# Substitutions in a minibinder designed against shikimate kinase

The starting design is a 67-residue minibinder with three helices, and it has no reliably predicted position on its target, shikimate kinase from Flavobacterium psychrophilum. All structures and binding effects described here are computed, so experiments might show something different.

Target sequence: MKKIVLVGYMASGKTEIGKLLSKKVNLPFLDIDYLIEESLSKTVNEIFEEKGEVFFRKKEHEVFKNKINSKQSFILSLGGGTPCYAENHLFLQKDDVISIYLKGSVATLVDRLKMNKDKRPLLKNLANDELAEFVAKHLFDRNFYYSHCKYTIIIDDKSPFDIVEEIHKILF

Starting binder sequence: MEFEFEKDPKKLFKKSMKILKEGPEEAGPLTEEEIKKAVLVYKYFLDLGNDKLADQFLDLVDKALEQ

Modelled complex:
Amino acid sequence: MKKIVLVGYMASGKTEIGKLLSKKVNLPFLDIDYLIEESLSKTVNEIFEEKGEVFFRKKEHEVFKNKINSKQSFILSLGGGTPCYAENHLFLQKDDVISIYLKGSVATLVDRLKMNKDKRPLLKNLANDELAEFVAKHLFDRNFYYSHCKYTIIIDDKSPFDIVEEIHKILF
Amino acid sequence: MEFEFEKDPKKLFKKSMKILKEGPEEAGPLTEEEIKKAVLVYKYFLDLGNDKLADQFLDLVDKALEQ
């Protein structure tokens, strides 16, 4: 039984890496927002609009806890904020959980935010130092939570396939 | 200026969700002030830590910027 949990800031590649890993090890790939949406039969937009952030974070915790305590194997991608609320970071340390922090430098994350698969005209107009300062402060605040992962993989200057291969070595 | 008034988290969240749902107030190219507001809303969604909301907002604004 393998419970693989992917953690990282936005643009760290959690979804792409999770999908590639899913194919390689034949485990289902899930993201936490999908599980929350199924639980409530509502989109994330509807949940935030109708119930607000506090309710979303409580449901996020419930759904994450229930999935972690299940007797299922999976690859689960968390939202960038998921570990930071409701002591969710503690689930990353459970004996049967393989938690992996996809860690990028500020420079790598800023570049990816601006140059995502699709062009991002809004972000390209920002001064690099403005977005970099925001990301740096944000990562500083989140570092405590992300560091509760059992494993850290540096994503800088690596292809998605290199990263998946590193994860595969951890698993086997 | 307006975003200093919107530093209240509840008001900023509500305004950000309205923009996400309805899009920019006016058709056509965004003004410099609207672009500044869009940047602040994007930063808010990043701080919230929900990648889907952040991406959906960017999709909406980037489409408008290409007008």

Each trial makes substitutions in the best binder so far, called the parent sequence, and is compared with it. Substitutions are carried forward only where stated.

Trial 1. Phe13Met in helix 1 is paired with Lys52Arg in helix 3, and neither original residue has an assignable contact. Predicted binding strength seems level with that of the parent sequence. Trading a ring for a flexible thioether and an amine for a guanidinium group leaves the binder's placement uncertain.

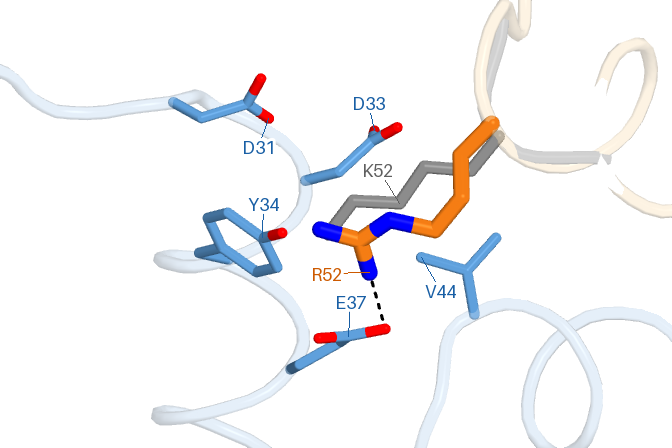
Lys52Arg near target Asp31, Asp33 and Glu37, with the old side chain gray, the new one orange and target residues blue. Here and below, any dashes link polar atoms that lie close in one sampled model; a bond that most other predictions lack is treated as absent in the text.

Trial 2. Ala38Thr adds a branched polar side chain to helix 2, and Leu58Met removes a branch in helix 3. Modelled binding goes down. The complex is poorly defined before and after, so contacts offer no explanation.

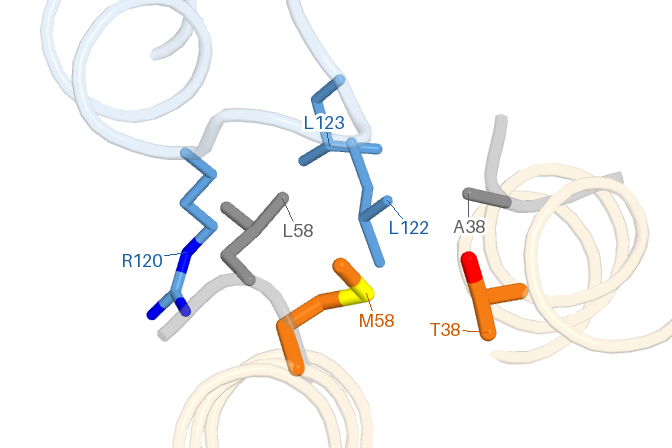
Leu58Met and Ala38Thr with target Arg120, Leu122 and Leu123.

Trial 3. Gly49Asp puts a charge in the loop before helix 3, while Asp55Tyr replaces a charge in that helix with a ring. The prediction is essentially unaltered binding, and the binder still lacks a dependable position.

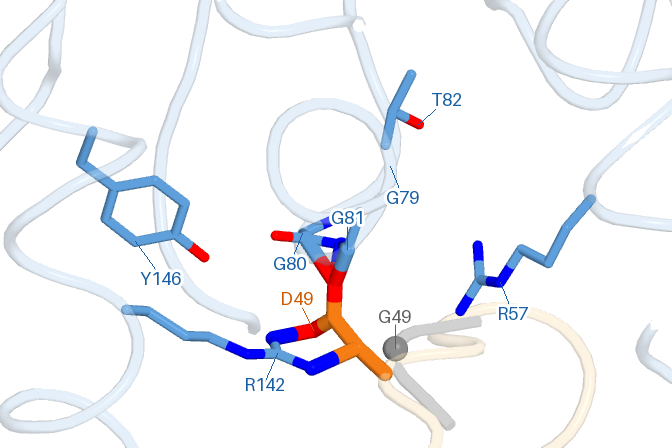
Gly49Asp with target Arg57, Gly80, Gly81 and Arg142.

Trial 4. Lys52Arg is made alone, preserving the positive charge in helix 3. The binder bearing it is predicted to underperform the parent sequence. Neither can be placed well enough to suggest why.

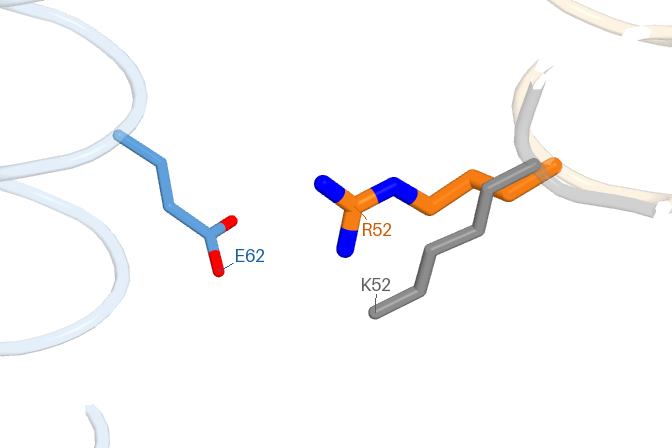
Lys52Arg with target Glu62, the old binder superimposed on the new pose.

Trial 5. Leu58Trp places a bulky indole in helix 3. The variant's affinity is estimated to be lower than that of the parent sequence. Both variants that replace Leu58 fare worse, which may reflect a preference for leucine's shape, although there are no trustworthy contacts here to support this.

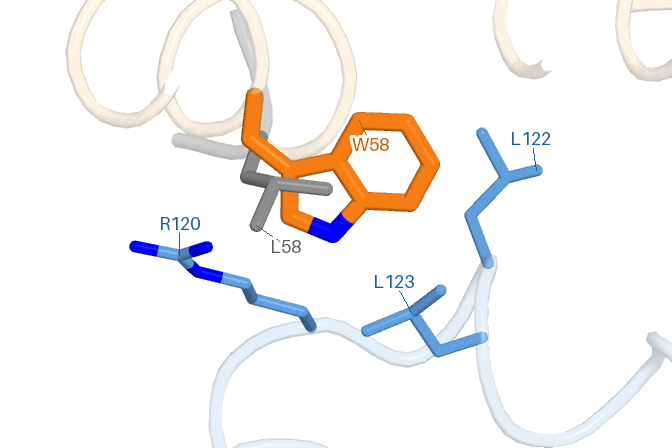
Leu58Trp with target Arg120, Leu122 and Leu123.

Trial 6. Asp47Leu exchanges a carboxylate in helix 2 for a hydrophobic group. Computed binding strength seems level with that of the parent sequence, and the binding geometry remains unresolved.

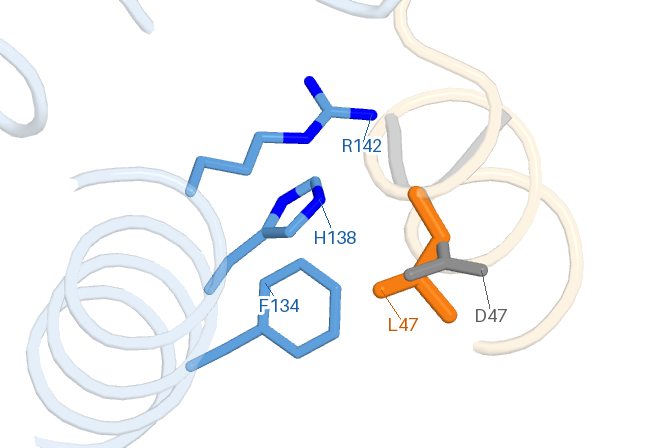
Asp47Leu with target Phe134, His138 and Arg142.

Trial 7. Phe13Trp enlarges a ring in helix 1, and Leu46Ile moves a branch point in helix 2. Predicted binding stays put, again without a well-defined interface.

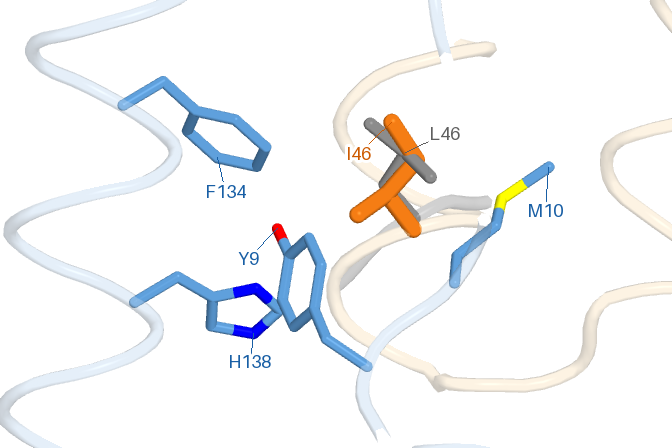
Leu46Ile with target Tyr9, Met10, Phe134 and His138.

Trial 8. Met17Ala shortens a helix 1 side chain whose contacts cannot be assigned. The prediction is improved binding, and this variant becomes the parent sequence. The binder now takes a defined position, with Ala17 just grazing target Glu49. The longer methionine may have kept helix 1 from settling against this surface.

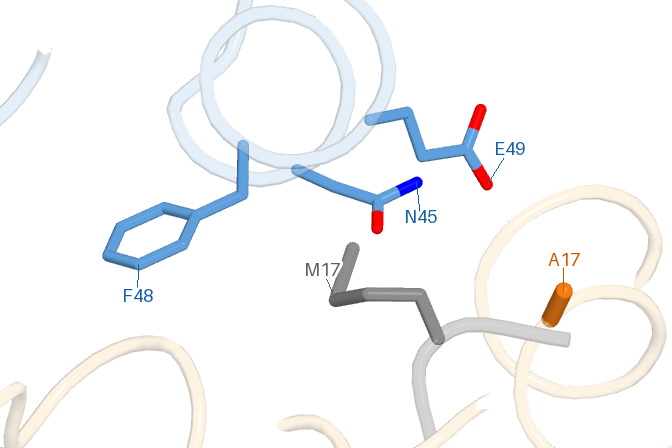
Met17Ala with target Asn45, Phe48 and Glu49.

Trial 9. Lys52Arg and Asp55Glu alter helix 3, where Lys52 forms a salt bridge with target Glu37, and Asp55 lies against target Met10 and pairs with target Arg120. The variant is predicted to outperform the parent sequence slightly, and both substitutions are kept. Arg52 bridges target Asp31 and Glu37 and touches target Asp33, while Glu55 retains only the Met10 contact. The broad guanidinium group plausibly suits this acidic patch. However, Lys52Arg alone is unfavorable in trial 4, so any benefit may depend on binder Ala17 or Glu55.

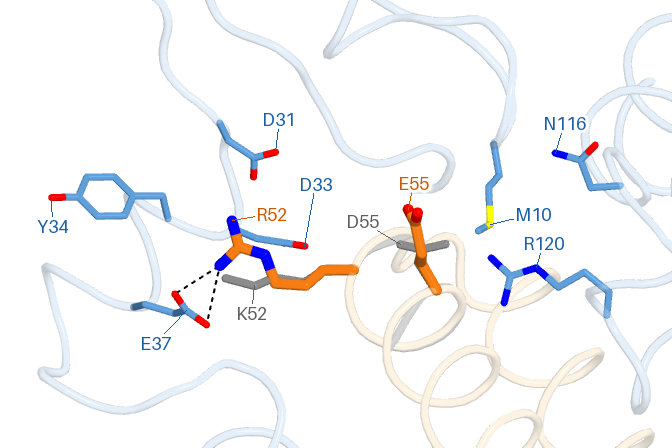
Lys52Arg and Asp55Glu with target Met10, Asp31, Asp33, Glu37 and Arg120.

Trial 10. Asp51Glu lengthens a helix 3 residue that touches target Met10, forms a salt bridge with target Lys14 and hydrogen bonds to the backbone of target Gly80. Affinity is estimated to be probably lower than that of the parent sequence. Glu51 stays against Met10 but trades both polar contacts for a hydrogen bond to the backbone of target Ala11. Binder Gly49 also loses its backbone bond to target Gly81. The extra methylene may carry the carboxylate past its partners.

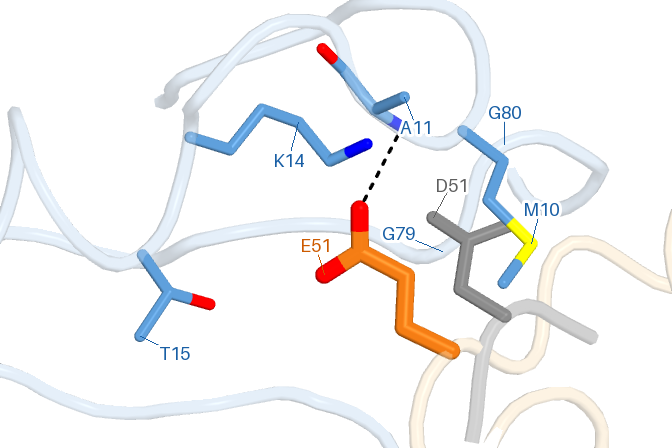
Asp51Glu with target Met10, Ala11, Lys14 and Gly80.

Trial 11. Pro9Phe replaces a helix 1 residue with no persistent target contact, and Lys43Asn replaces a helix 2 residue that pairs with target Glu130 and rests on target Phe134. Predicted binding strength is far higher than for the parent sequence, and both are carried forward. Phe9 lies against target Asn45, Phe48 and Glu49, while Asn43 keeps the Phe134 contact and hydrogen bonds to target His138. Binder Phe5, Glu6 and Lys10 also join the interface. Replacing proline may regularize helix 1 while adding a ring to bury, but the two substitutions' contributions cannot be separated.

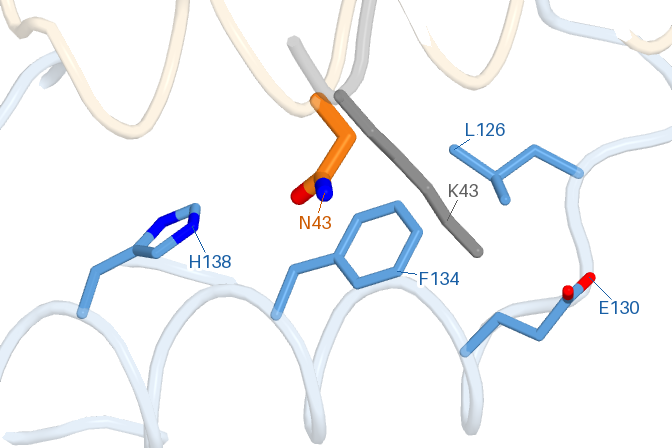
Lys43Asn with target Leu126, Glu130, Phe134 and His138.

Trial 12. Leu53Gly removes a helix 3 side chain that contacts target Val44, Phe48 and Phe56, at a position whose backbone hydrogen bonds to target Asn45. Modelled binding goes up sharply, and the substitution is kept. Gly53 preserves the backbone bond, binder Arg52 and Gln56 gain contacts with target Val44, and binder Asp47 takes over from Asn43 in bonding to target His138. Although glycine usually destabilizes helices, the absence of a side chain probably lets helix 3 approach more closely.

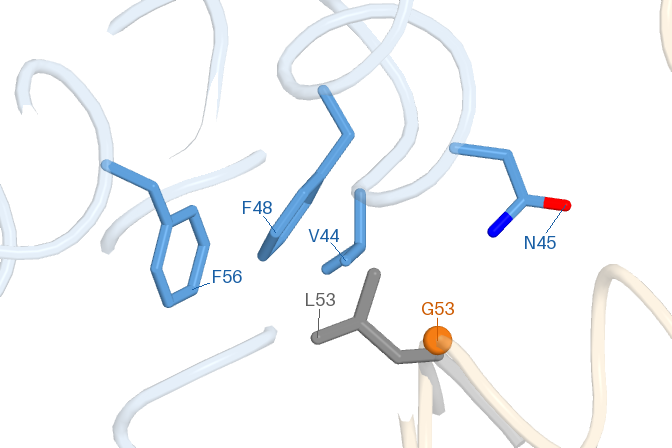
Leu53Gly with target Val44, Asn45, Phe48 and Phe56.

Trial 13. Phe13Met changes a helix 1 residue lying against target Asn45 and Glu49, and Asn50Ala changes a loop residue touching target Phe56. The prediction is essentially unaltered binding. Met13 keeps the same partners and Ala50 meets target Phe48, while contacts elsewhere are both gained and lost. The packing at position 13 apparently does not require a ring.

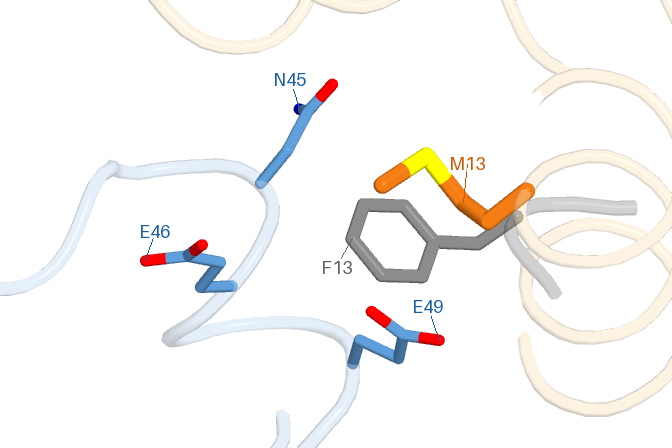
Phe13Met with target Asn45, Glu46 and Glu49.

Trial 14. Gly53Thr and Gln56Ile introduce branched side chains into helix 3. The Gly53 backbone bonds to target Asn45, while Gln56 rests on target Val44 and Asn45 and hydrogen bonds to their backbone and to target Glu37. The variant is predicted to underperform the parent sequence by a wide margin and can no longer be placed reliably. Renewed bulk at position 53 and the loss of the amide at position 56 could each contribute.

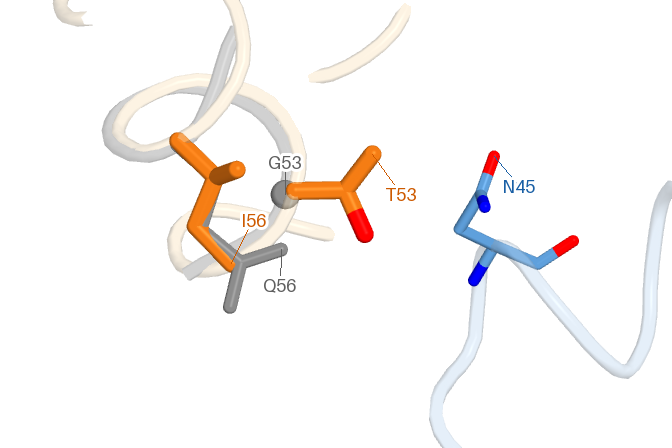
Gln56Ile and Gly53Thr with target Asn45, the old binder superimposed on the new pose.

Trial 15. Gly49His alters the loop residue that bonds backbone to backbone with target Gly80 and Gly81, and Gln56Leu removes the amide engaging target Glu37, Val44 and Asn45. Affinity is estimated to be lower than that of the parent sequence. His49 touches target Gly81 and Cys84, and Leu56 touches target Val44, Asn45 and Phe48, but neither retains the hydrogen bonds. The binder shifts, and its Phe5 and Phe9 leave target Phe48. Packing seems a poor substitute for these polar contacts, though neither substitution is tested alone.

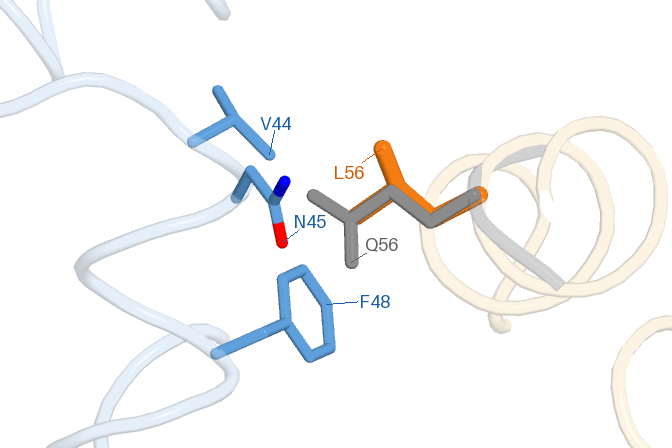
Gln56Leu with target Val44, Asn45 and Phe48, the old binder superimposed on the new pose.

Trial 16. Asp51Leu removes the charge from the helix 3 residue that touches target Met10 and pairs with target Lys14. Computed binding strength seems lower than for the parent sequence. Leu51 keeps only the Met10 contact, and binder Glu55 and Asp62 lose contacts with target Arg120. Together with trial 10, this suggests that pairing with the target lysine needs both the charge and the short reach of aspartate.

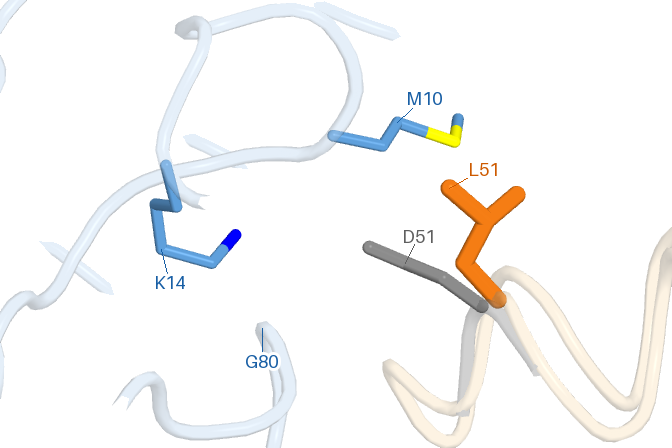
Asp51Leu with target Met10, Lys14 and Gly80.

Trial 17. Val39Leu and Tyr42Leu alter helix 2, where Val39 contacts target Leu122 and Leu126, and Tyr42 contacts target Leu123. Predicted binding goes down. Leu39 retains only Leu122, and Leu42 merely brushes Leu122 and Leu123. This hydrophobic target patch appears to need matching shapes as well as nonpolar groups, although either substitution could be responsible.

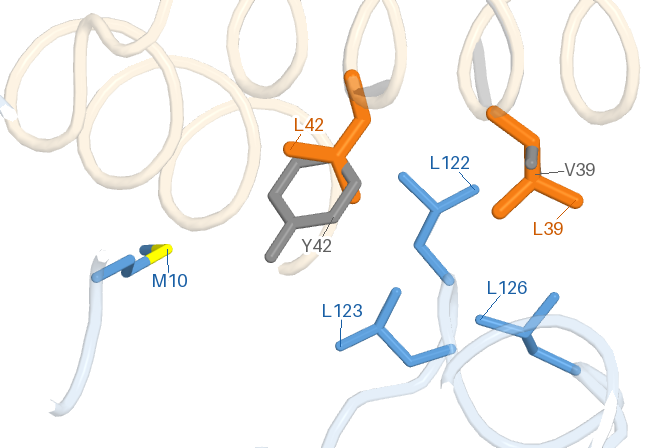
Val39Leu and Tyr42Leu with target Leu122, Leu123 and Leu126.

Trial 18. Glu66Tyr replaces a residue at the end of helix 3 that rests on target Pro121. The prediction is essentially unaltered binding. Tyr66 meets the same proline, suggesting that this peripheral contact tolerates quite different side chains.

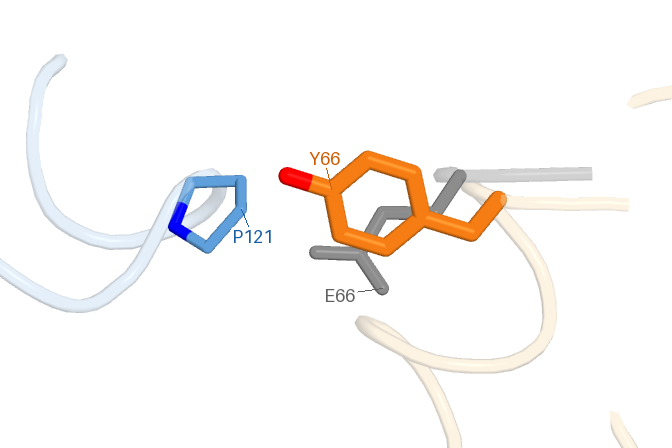
Glu66Tyr with target Pro121.

Trial 19. Glu4Asp shortens a loop residue with no lasting target contact, and Phe13Met replaces the ring lying against target Asn45 and Glu49. The variant is predicted to underperform the parent sequence. Asp4 makes no stable contact and Met13 keeps both partners, but binder Phe5 leaves target Phe48 and binder Lys14 loses its salt bridge with target Glu49. The neutral outcomes of trials 1 and 13 point toward Glu4Asp or the combination, perhaps through an effect on the start of helix 1.

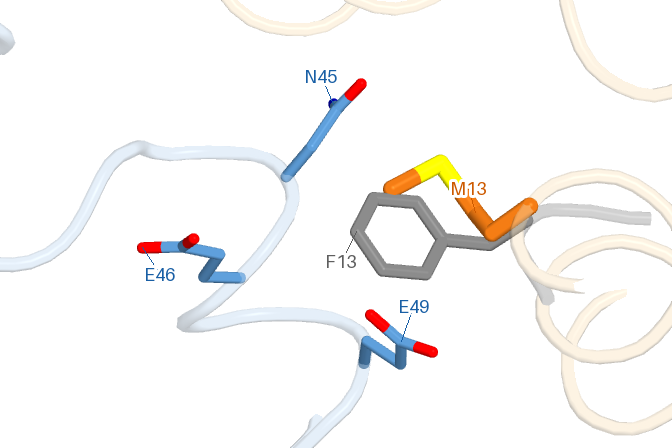
Phe13Met with target Asn45, Glu46 and Glu49.

The best design overall is that of trial 12, which carries Pro9Phe, Met17Ala, Lys43Asn, Lys52Arg, Leu53Gly and Asp55Glu. It is predicted to bind far better than the starting design, with a confidently modelled interface.

Final binder sequence: MEFEFEKDFKKLFKKSAKILKEGPEEAGPLTEEEIKKAVLVYNYFLDLGNDRGAEQFLDLVDKALEQ

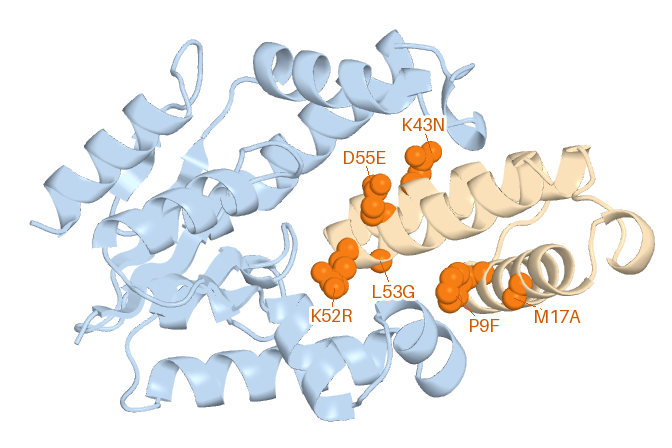
The final complex, with the target pale blue, the binder pale orange and side chains that differ from the start shown as orange spheres.

The predictions favor a binder that fits closely against the target helix bearing Val44, Asn45, Phe48 and Glu49. The clearest preferences are for small binder residues, alanine at 17 and glycine at 53. Beside them, aromatic residues at 5 and 9 supply packing, and glutamine at 56 bonds to the target backbone. Near the binder's central loop, they favor glycine at 49 against target Gly80 and Gly81, and aspartate at 51 opposite target Lys14.

In the best model, binder Arg52 pairs with target Glu37, and acidic residues at 55, 59 and 62 surround target Arg120. Binder Ala38, Val39, Tyr42 and Leu58 cover the leucine patch around target Leu122, while binder Asn43 and Asp47 meet target Phe134 and His138, respectively. Binder positions 13 and 66 appear more tolerant. The predictions argue against bulk at 17 or 53, against lengthening or neutralizing Asp51 and, on the evidence of paired substitutions, against leucines at 39 and 42 or trading the hydrogen bonds at 49 and 56 for packing.